# Recognition of a DUF6841 protein by a helical minibinder

The target is a DUF6841 domain-containing protein from Nocardia terpenica.

Target sequence: MPPQRKETTMANKTMAKPGARGKVDIGPTISRFASIADEVSDWYTLYSQVFIDEVTSAEPDPAGLLDYYAIPMWMVTPARTVVVDEPRKMFDVINEEFRRMLATGYASAHDEDRVVRVLDERSVIVEATWVRYNRAGEEIERNRSQSTAVRTDKGWRIAIMSNVELD

Starting binder sequence: MTDEELIRAVADYLIEEFQEQIRETGMTAQQLKVQLLPQFQRVEASIPPELHEILKAIRRRVFRALR

In silico complex, binder last:
């Protein structure tokens, strides 16, 4: 008797992976949320690279980042809550962050421990730990943030940004 | 040709091509940039390290222009 092929355990494999057609999908909601989570994770990677490219350029310009934030946006830190409710204020907030980072000798960064939580088709939470390095390769800063991304006609934008306590 | 002239020439060529793609398909600029990022990463992996800063500058110029 030949051993059972992986394909003949389709119920388990179908439940574990979304199908290409509706009849083979293991759950329309699960497939939809998994697709949204991948989309936002890819968008977050894009946002992160655009931010890094801009701050490390010869002439950093906050205008390159404006399309990645909502107006209004809520910024919540342990010290205060700031509502950024117009594009000029957003520009100034980003510019201040660029100046702060450059003053530390910032040269590169990456994120780790990324968690993506889909709330619905138009809102997703991304949580990630950012590790930042200077030109000598020394770690200069580490923080964990939580960003609520919202879907707009022009793409995803961050609407709420808050710090998460590191252990 | 200086690095800056090369960056500008390549990026401006790509910007025109990608703006036409946006017009033709109706995708958003962010959707296209998400697709382009891995392509830039593959190019980076295939070129000598001394060209990586030029590629980064090209990517920055292209992504800033696609809105």
């Amino acid at each position: 008797m030949p051993p059972q092929r992986k394909e003949t355990t389709m119920a388990n494999k179908t439940m574990a992976k979304p199908g290409a057609r509706g009849k083979v999908d293991i759950g329309p909601t699960i497939s939809r949320f998994a697709s949204i989570a991948d989309e936002v994770s890819d968008w977050y990677t894009l946002y992160s690279q655009v931010f890094i490219d801009e701050v490390t350029s010869a002439e950093p310009d906050p205008a390159g980042l404006l399309d990645y934030y909502a107006i209004p946006m809520w910024m919540v830190t342990p010290a205060r809550t700031v509502v950024v409710d117009e594009p000029r204020k957003m520009f100034d907030v980003i510019n201040e962050e660029f100046r702060r980072m450059l003053a530390t000798g910032y040269a590169s960064a990456h994120d780790e421990d990324r968690v993506v939580r889909v709330l619905d088709e138009r809102s997703v939470i991304v949580e990630a730990t950012w590790v930042r390095y200077n030109r000598a390769g020394e770690e200069i800063e580490r923080n964990r943030s939580q960003s609520t991304a919202v879907r707009t006609d022009k793409g995803w934008r961050i609407a709420i940004m808050s710090n998460v306590e590191l252990d | 040709m200086t690095d800056e002239e090369l960056i500008r020439a390549v990026a401006d060529y790509l910007i025109e091509e990608f703006q036409e793609q946006i017009r033709e398909t109706g995708m958003t600029a962010q959707q296209l940039k998400v697709q382009l990022l891995p392509q830039f990463q593959r190019v980076e992996a295939s070129i000598p390290p001394e060209l990586h800063e030029i590629l980064k500058a090209i990517r920055r110029r292209v992504f800033r222009a696609l809105r």

What each sequence change does is deduced from a score for the modelled interface, so structures and outcomes alike are computed, not measured.

## The loop before helix 2 and the central contacts

The first candidate has leucine in place of the binder's Thr28, in the loop before helix 2, and is superior by the score. Threonine only grazes the target's Asp153 and Lys154, whereas leucine rests against Lys154. A lysine has a hydrocarbon stem beneath its charged tip, and the longer, nonpolar leucine probably makes better use of that surface. This candidate becomes the parent sequence, on which further replacements are made.

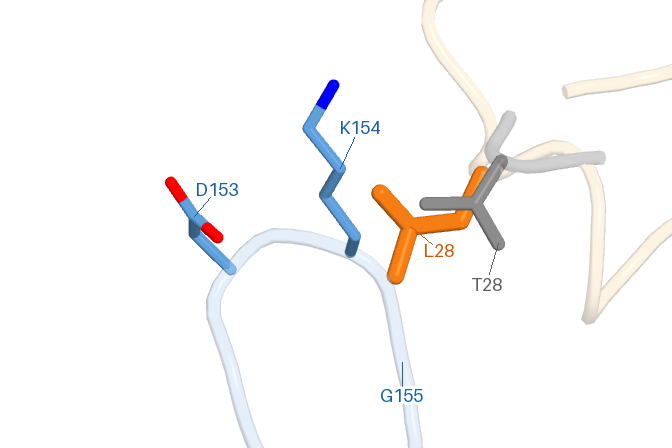
Leucine in place of Thr28 near the target's Asp153, Lys154 and Gly155, with the old side chain gray, the new one orange and target residues blue. Each close-up shows one of several predicted models, with close polar atoms joined by dashes; the text counts only contacts that most of the models share.

With phenylalanine in place of Val34, in binder helix 2, the design underperforms severely in silico. Valine lies against the target's Asp42 and Leu46, while the variant cannot be placed on the target with confidence. A plausible reading is that a space suited to a compact side chain has no room for an aromatic ring. Val34 stays.

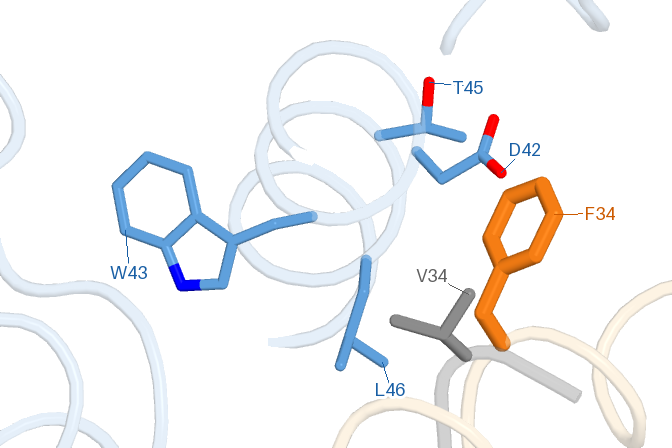
Phenylalanine in place of Val34, beside the target's Asp42, Trp43, Thr45 and Leu46.

Glutamine in place of Arg59, in binder helix 3, is far inferior by the score. The arginine does two jobs, lying along the target's Gln49 and forming a salt bridge with its Asp53. Glutamine is shorter and neutral, so it cannot supply that ion pair, which may be why no reliable arrangement of the complex emerges. The replacement is dropped.

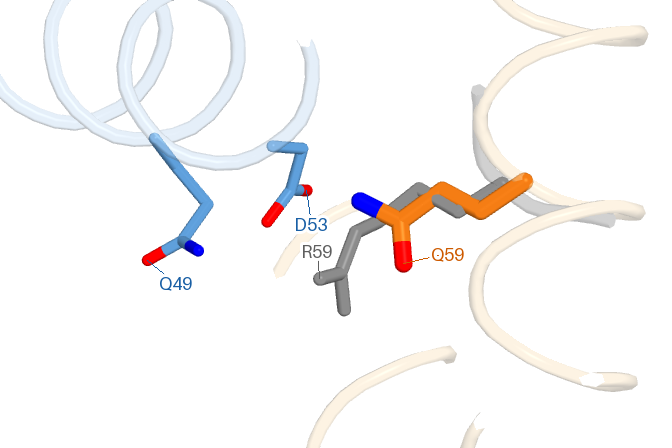
Glutamine in place of Arg59, with the target's Gln49 and Asp53.

## Along helix 3 to the C terminus

Valine in place of Ile54, also in helix 3, leaves the score essentially level. Neither side chain makes a lasting contact with the target, and the two differ by only a methylene group, so the binder appears to absorb the change easily. The parent sequence keeps isoleucine.

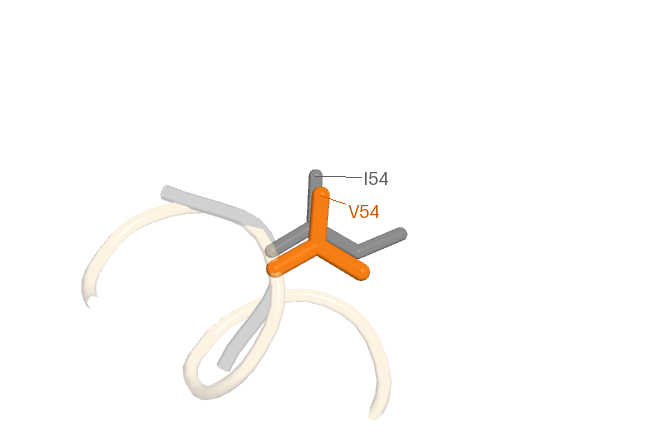
Valine in place of Ile54, with no target residue near enough to be drawn.

A candidate with lysine in place of Arg67, the binder's C-terminal residue, performs on a par with the parent sequence. Both side chains form a salt bridge with the target's Asp67. This suggests that a positive charge on a flexible arm is sufficient here, whichever group carries it. With nothing gained, arginine remains.

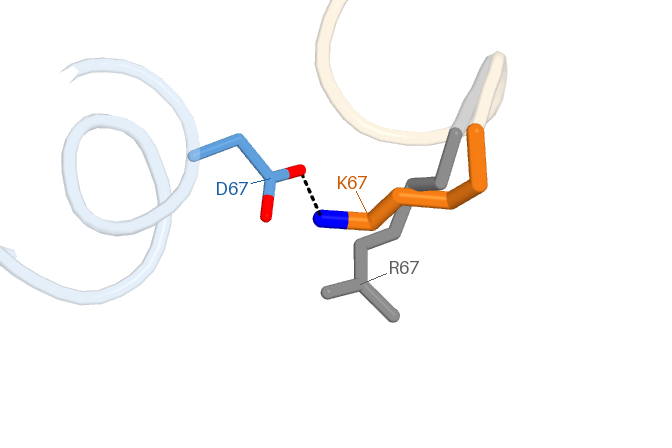
Lysine in place of the binder's Arg67, opposite the target's Asp67.

Methionine in place of Phe63, in helix 3, makes no appreciable difference in silico. The phenyl ring sits on the target's Leu46, and methionine reaches both Leu46 and Val50. This hydrophobic patch seems to accept a flexible nonpolar chain as readily as a ring, although the added contact brings no advantage. Phe63 is retained.

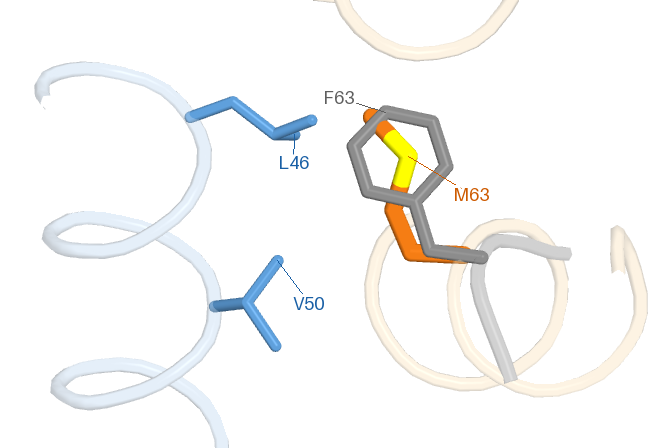
Methionine in place of Phe63, next to the target's Leu46 and Val50.

Valine in place of Arg59 underperforms by a wide margin and is discarded. The model no longer settles on a position for the binder, and a short hydrocarbon could not reproduce arginine's salt bridge to the target's Asp53 or easily match its reach along Gln49. Since polar glutamine fares similarly, the likely requirement is length combined with positive charge.

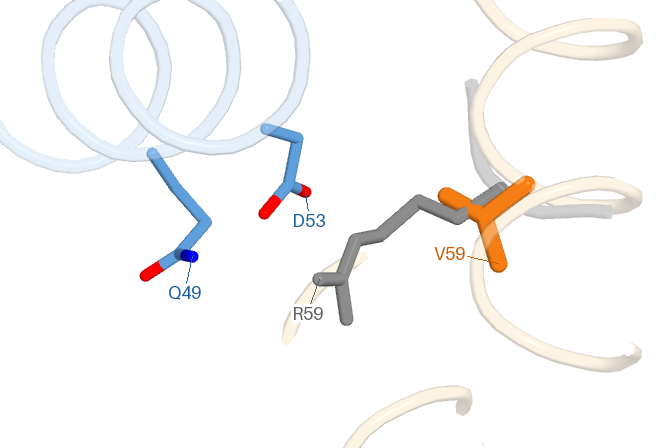
Valine in place of Arg59, with the target's Gln49 and Asp53.

## Helices 2 and 3 against the target's acidic face

The next candidate combines methionine in place of Val34, in helix 2, with asparagine in place of Arg60, in helix 3, and is inferior by the score. In the parent sequence, Val34 meets the target's Asp42 and Leu46. Arg60 lies against its Glu54 and Ser57, pairs with the charge of Glu54 and hydrogen-bonds to the backbone of Glu59. The variant's placement is uncertain. Methionine may crowd the valine's site, and asparagine lacks arginine's charge and reach, but the two effects cannot be separated. Neither replacement is kept.

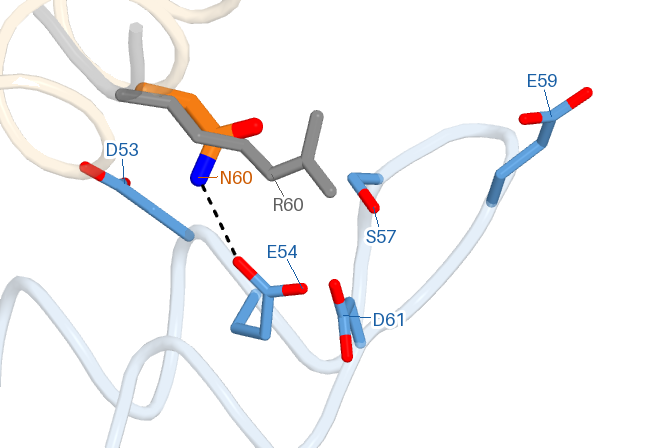
Asparagine in place of Arg60, near the target's Asp53, Glu54, Ser57, Glu59 and Asp61.

Isoleucine in place of Gln21, in helix 1, together with arginine in place of Gln41, in helix 2, outperforms the parent sequence in silico. Position 21 has no persistent target contact before or after. At position 41, glutamine only brushes the target's Gln49, while the longer arginine, rich in hydrogen-bond donors, bonds to it. That bond is an attractive explanation, but isoleucine could contribute through the binder's own fold, and neither replacement is tested alone. Both enter the parent sequence.

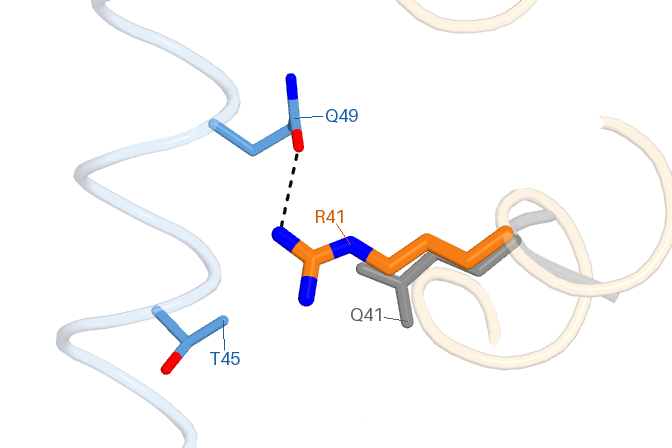
Arginine in place of Gln41, beside the target's Thr45 and Gln49.

## Positions outside the contact surface

Valine in place of Ile54 is tried again on this new parent sequence, and the score is about the same. As before, neither residue at this helix 3 position engages the target steadily, so the slightly smaller side chain seems tolerated in both backgrounds. It is not adopted.

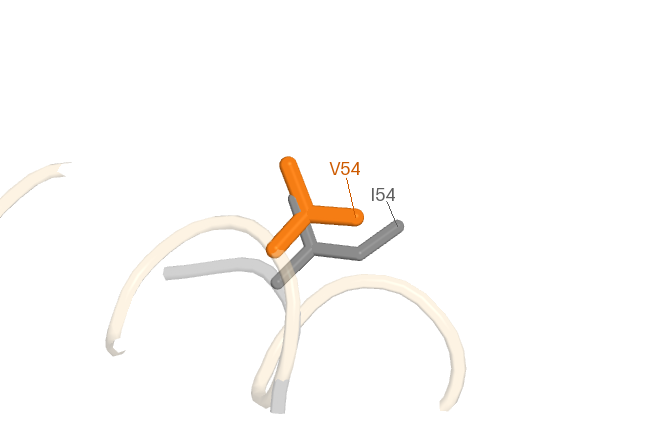
Valine in place of Ile54, again with no target residue close enough to show.

Arginine in place of Glu16, in helix 1, proves far inferior by the score. Neither residue holds a contact with the target, yet elsewhere the binder's Arg60 stops packing against the target's Glu54, and its Arg64 loses touch with Gly64. Reversing the charge might disturb interactions within the binder and shift helix 3, though the contacts do not establish a cause. Glu16 is kept.

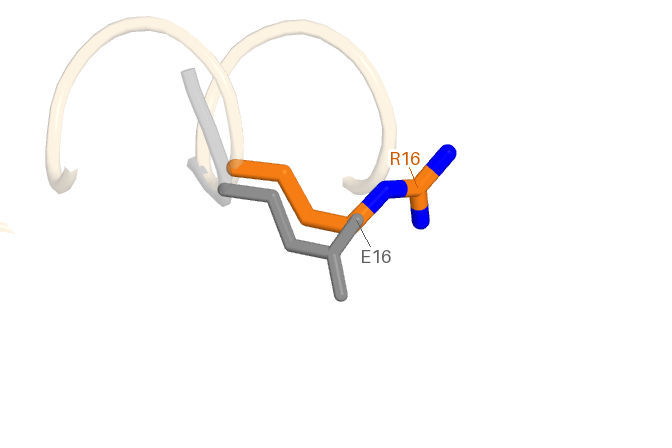
Arginine in place of Glu16, with no target residue within drawing range.

With lysine in place of Gln35, in helix 2, the candidate outperforms its parent in silico. The contacts do not explain this: position 35 makes no regular contact in either form, and the binder's Arg64 even loses its packing on the target's Gly64. Extra positive charge could suit a site so rich in aspartate and glutamate, but the result at position 16 shows that this is no general rule. Lys35 is carried forward.

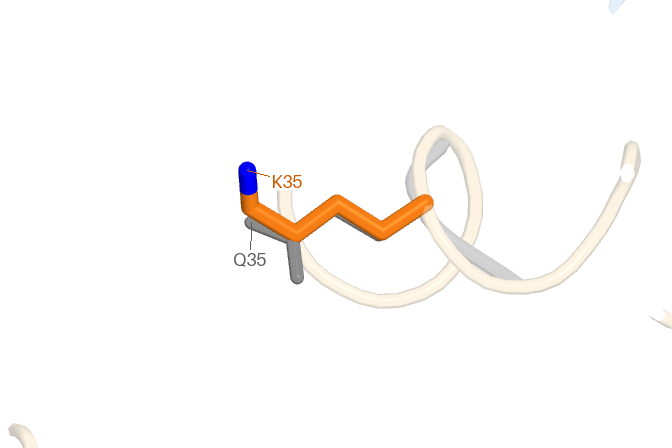
Lysine in place of Gln35, where no target residue is close enough to appear.

## Contacts around the target's Trp43, Leu46 and Thr56

Lysine in place of Gln30, near the start of binder helix 2, underperforms heavily. Glutamine fits against the target's Trp43 and Gly155 and hydrogen-bonds to both Trp43 and the backbone of Trp156. Its neutral amide can donate and accept hydrogen bonds, whereas lysine only donates and would bring a charge into a snug site. Losing that match probably explains why the complex is no longer modelled with confidence. Gln30 stays.

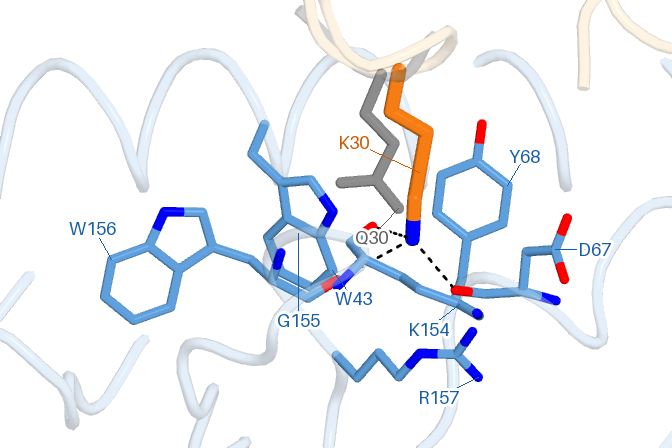
Lysine in place of Gln30, among target residues including Trp43, Tyr68, Gly155 and Trp156.

One helical turn along, asparagine in place of Lys33 is inferior by the score. Both residues touch the target's Leu46, but the surroundings change. The binder's Phe63 gains a contact with the target's Val50, while its Gln30 loses both the packing on Gly155 and the bond to the Trp156 backbone. Lysine's long stem may help to seat helix 2 so that Gln30 can make those contacts. The parent sequence is unchanged.

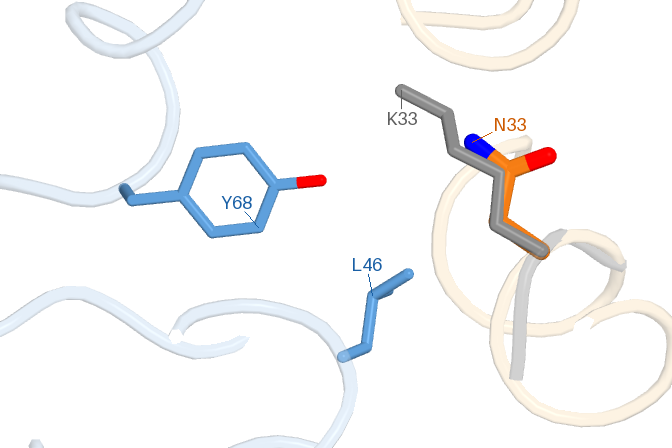
Asparagine in place of Lys33, with the target's Leu46 and Tyr68.

Tyrosine in place of Lys56, in helix 3, scores much like the parent sequence. Lysine lies against the target's Asp53 and hydrogen-bonds to the side chain and backbone of Thr56. Tyrosine merely skims Asp53, and the bond from the binder's Arg60 to the target's Glu59 backbone also disappears. These hydrogen bonds therefore seem to count for little in the prediction. Lys56 is retained.

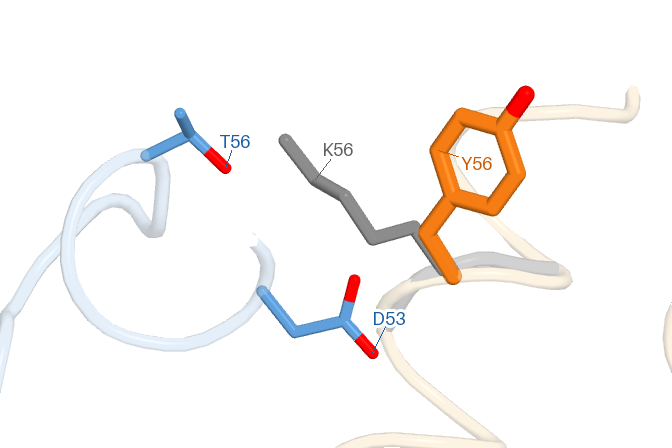
Tyrosine in place of Lys56, near the target's Asp53 and Thr56.

A candidate bearing proline in place of Gln30 is far inferior by the score and is set aside. It has no dependable binding geometry. Proline cannot make glutamine's hydrogen bonds to the target's Trp43 and Trp156, and its ring also constrains the backbone. Lysine and proline have little in common, so their similar outcomes point to the loss of the glutamine itself.

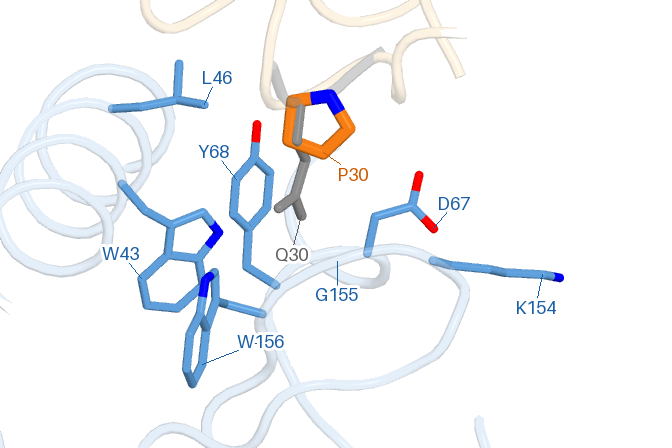
Proline in place of Gln30, with target residues including Trp43, Leu46, Gly155 and Trp156.

## The binder's outer surface and its nonpolar contacts

Glutamine in place of Glu44, late in helix 2, outperforms the parent sequence by a large margin in silico. Neither residue is in sustained contact with the target. Elsewhere, the binder's Arg64 regains its packing on the target's Gly64, and its Lys56 loses the bond to the Thr56 backbone, a trade that hardly accounts for so large a gain. The replacement removes a negative charge while preserving shape, which may lessen long-range repulsion from the acidic site. Gln44 joins the parent sequence.

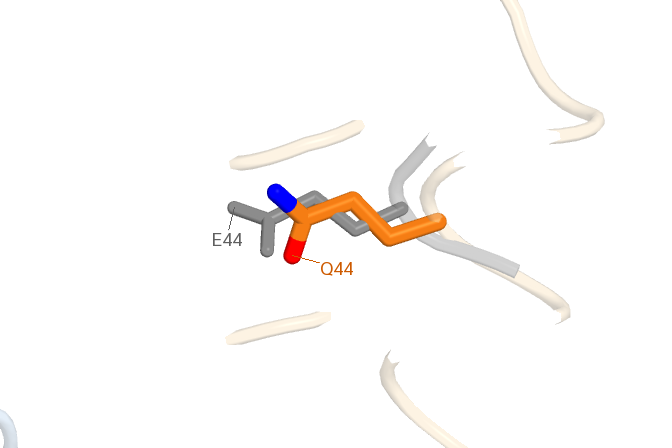
Glutamine in place of Glu44, with no target residue near enough to be shown.

Phenylalanine in place of Leu28, in the loop, combined with lysine in place of Phe63, in helix 3, is far inferior by the score. The parent's Leu28 rests on the target's Lys154 and its Phe63 on Leu46, but the variant's position on the target is unresolved. The ring may be too bulky for the loop site, or lysine may put a charge on the hydrophobic patch that accepted methionine. Either or both could be responsible, and both are dropped.

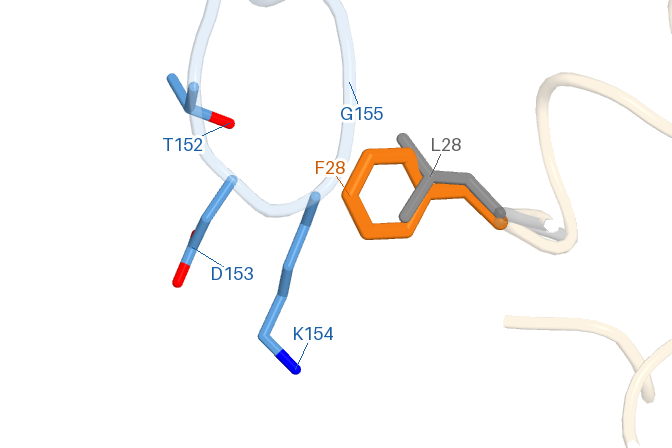
Phenylalanine in place of Leu28, with the variant laid onto the earlier design's pose beside the target's Thr152, Asp153, Lys154 and Gly155.

Arginine in place of Leu6, early in helix 1, is superior by the score and is kept. Position 6 has no stable target contact with either side chain, although the binder's Lys56 recovers its hydrogen bond to the target's Thr56 backbone. Given the result with tyrosine at position 56, that bond is a weak explanation. Added positive charge or a subtle adjustment of the fold may contribute.

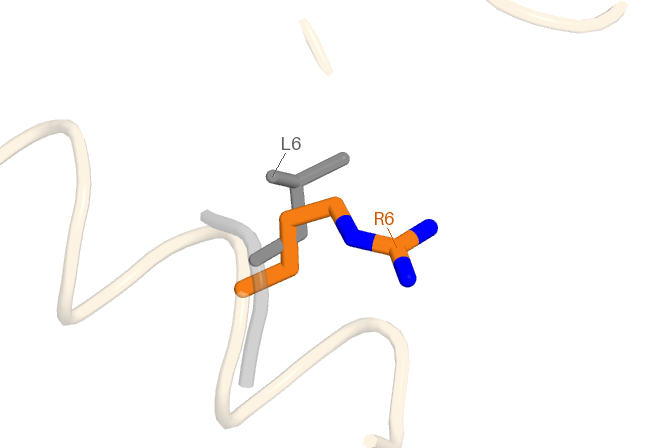
Arginine in place of Leu6, with no target residue close enough to be drawn.

## What the target asks of a binder

This last candidate is the best overall, far superior to the starting design by the score and with a confidently predicted interface. It carries Arg6, Ile21, Leu28, Lys35, Arg41 and Gln44.

Final binder sequence: MTDEERIRAVADYLIEEFQEIIRETGMLAQQLKVKLLPQFRRVQASIPPELHEILKAIRRRVFRALR

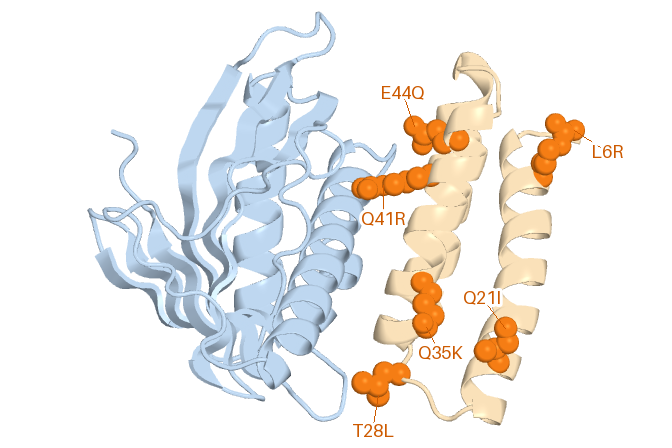
The whole final complex, with the target pale blue, the binder pale orange and the side chains that differ from the start as orange spheres.

The predictions favor a binder that presents helices 2 and 3, with close packing around the target's Leu46 and basic side chains facing its carboxylates. On helix 2, they favor glutamine at position 30 for the target's Trp43 and Trp156, long-stemmed lysine at 33 and compact valine at 34. The binder's Leu37 covers the target's Thr45 and Gln49 but is never varied, and Arg41 bonds to Gln49, though its benefit is not isolated. In the preceding loop, leucine at 28 suits the target's Lys154.

On helix 3, the predictions favor arginine at 59, paired with the target's Asp53, and a sizeable nonpolar residue at 63, either phenylalanine or methionine. The binder's Arg60 and Arg64 form salt bridges with the target's Glu54, and Arg64 also with Asp61, although their individual importance is untested. Position 56 tolerates tyrosine, and position 67 takes either arginine or lysine.

The changes to avoid, as modelled, are giving up Gln30 or Arg59, shortening Lys33, putting a bulky ring at 34 and reversing the charge of Glu16. Away from the contact surface, the predictions favor less negative or more positive side chains at positions 6, 35 and 44, but the benefit depends on where the charge is placed.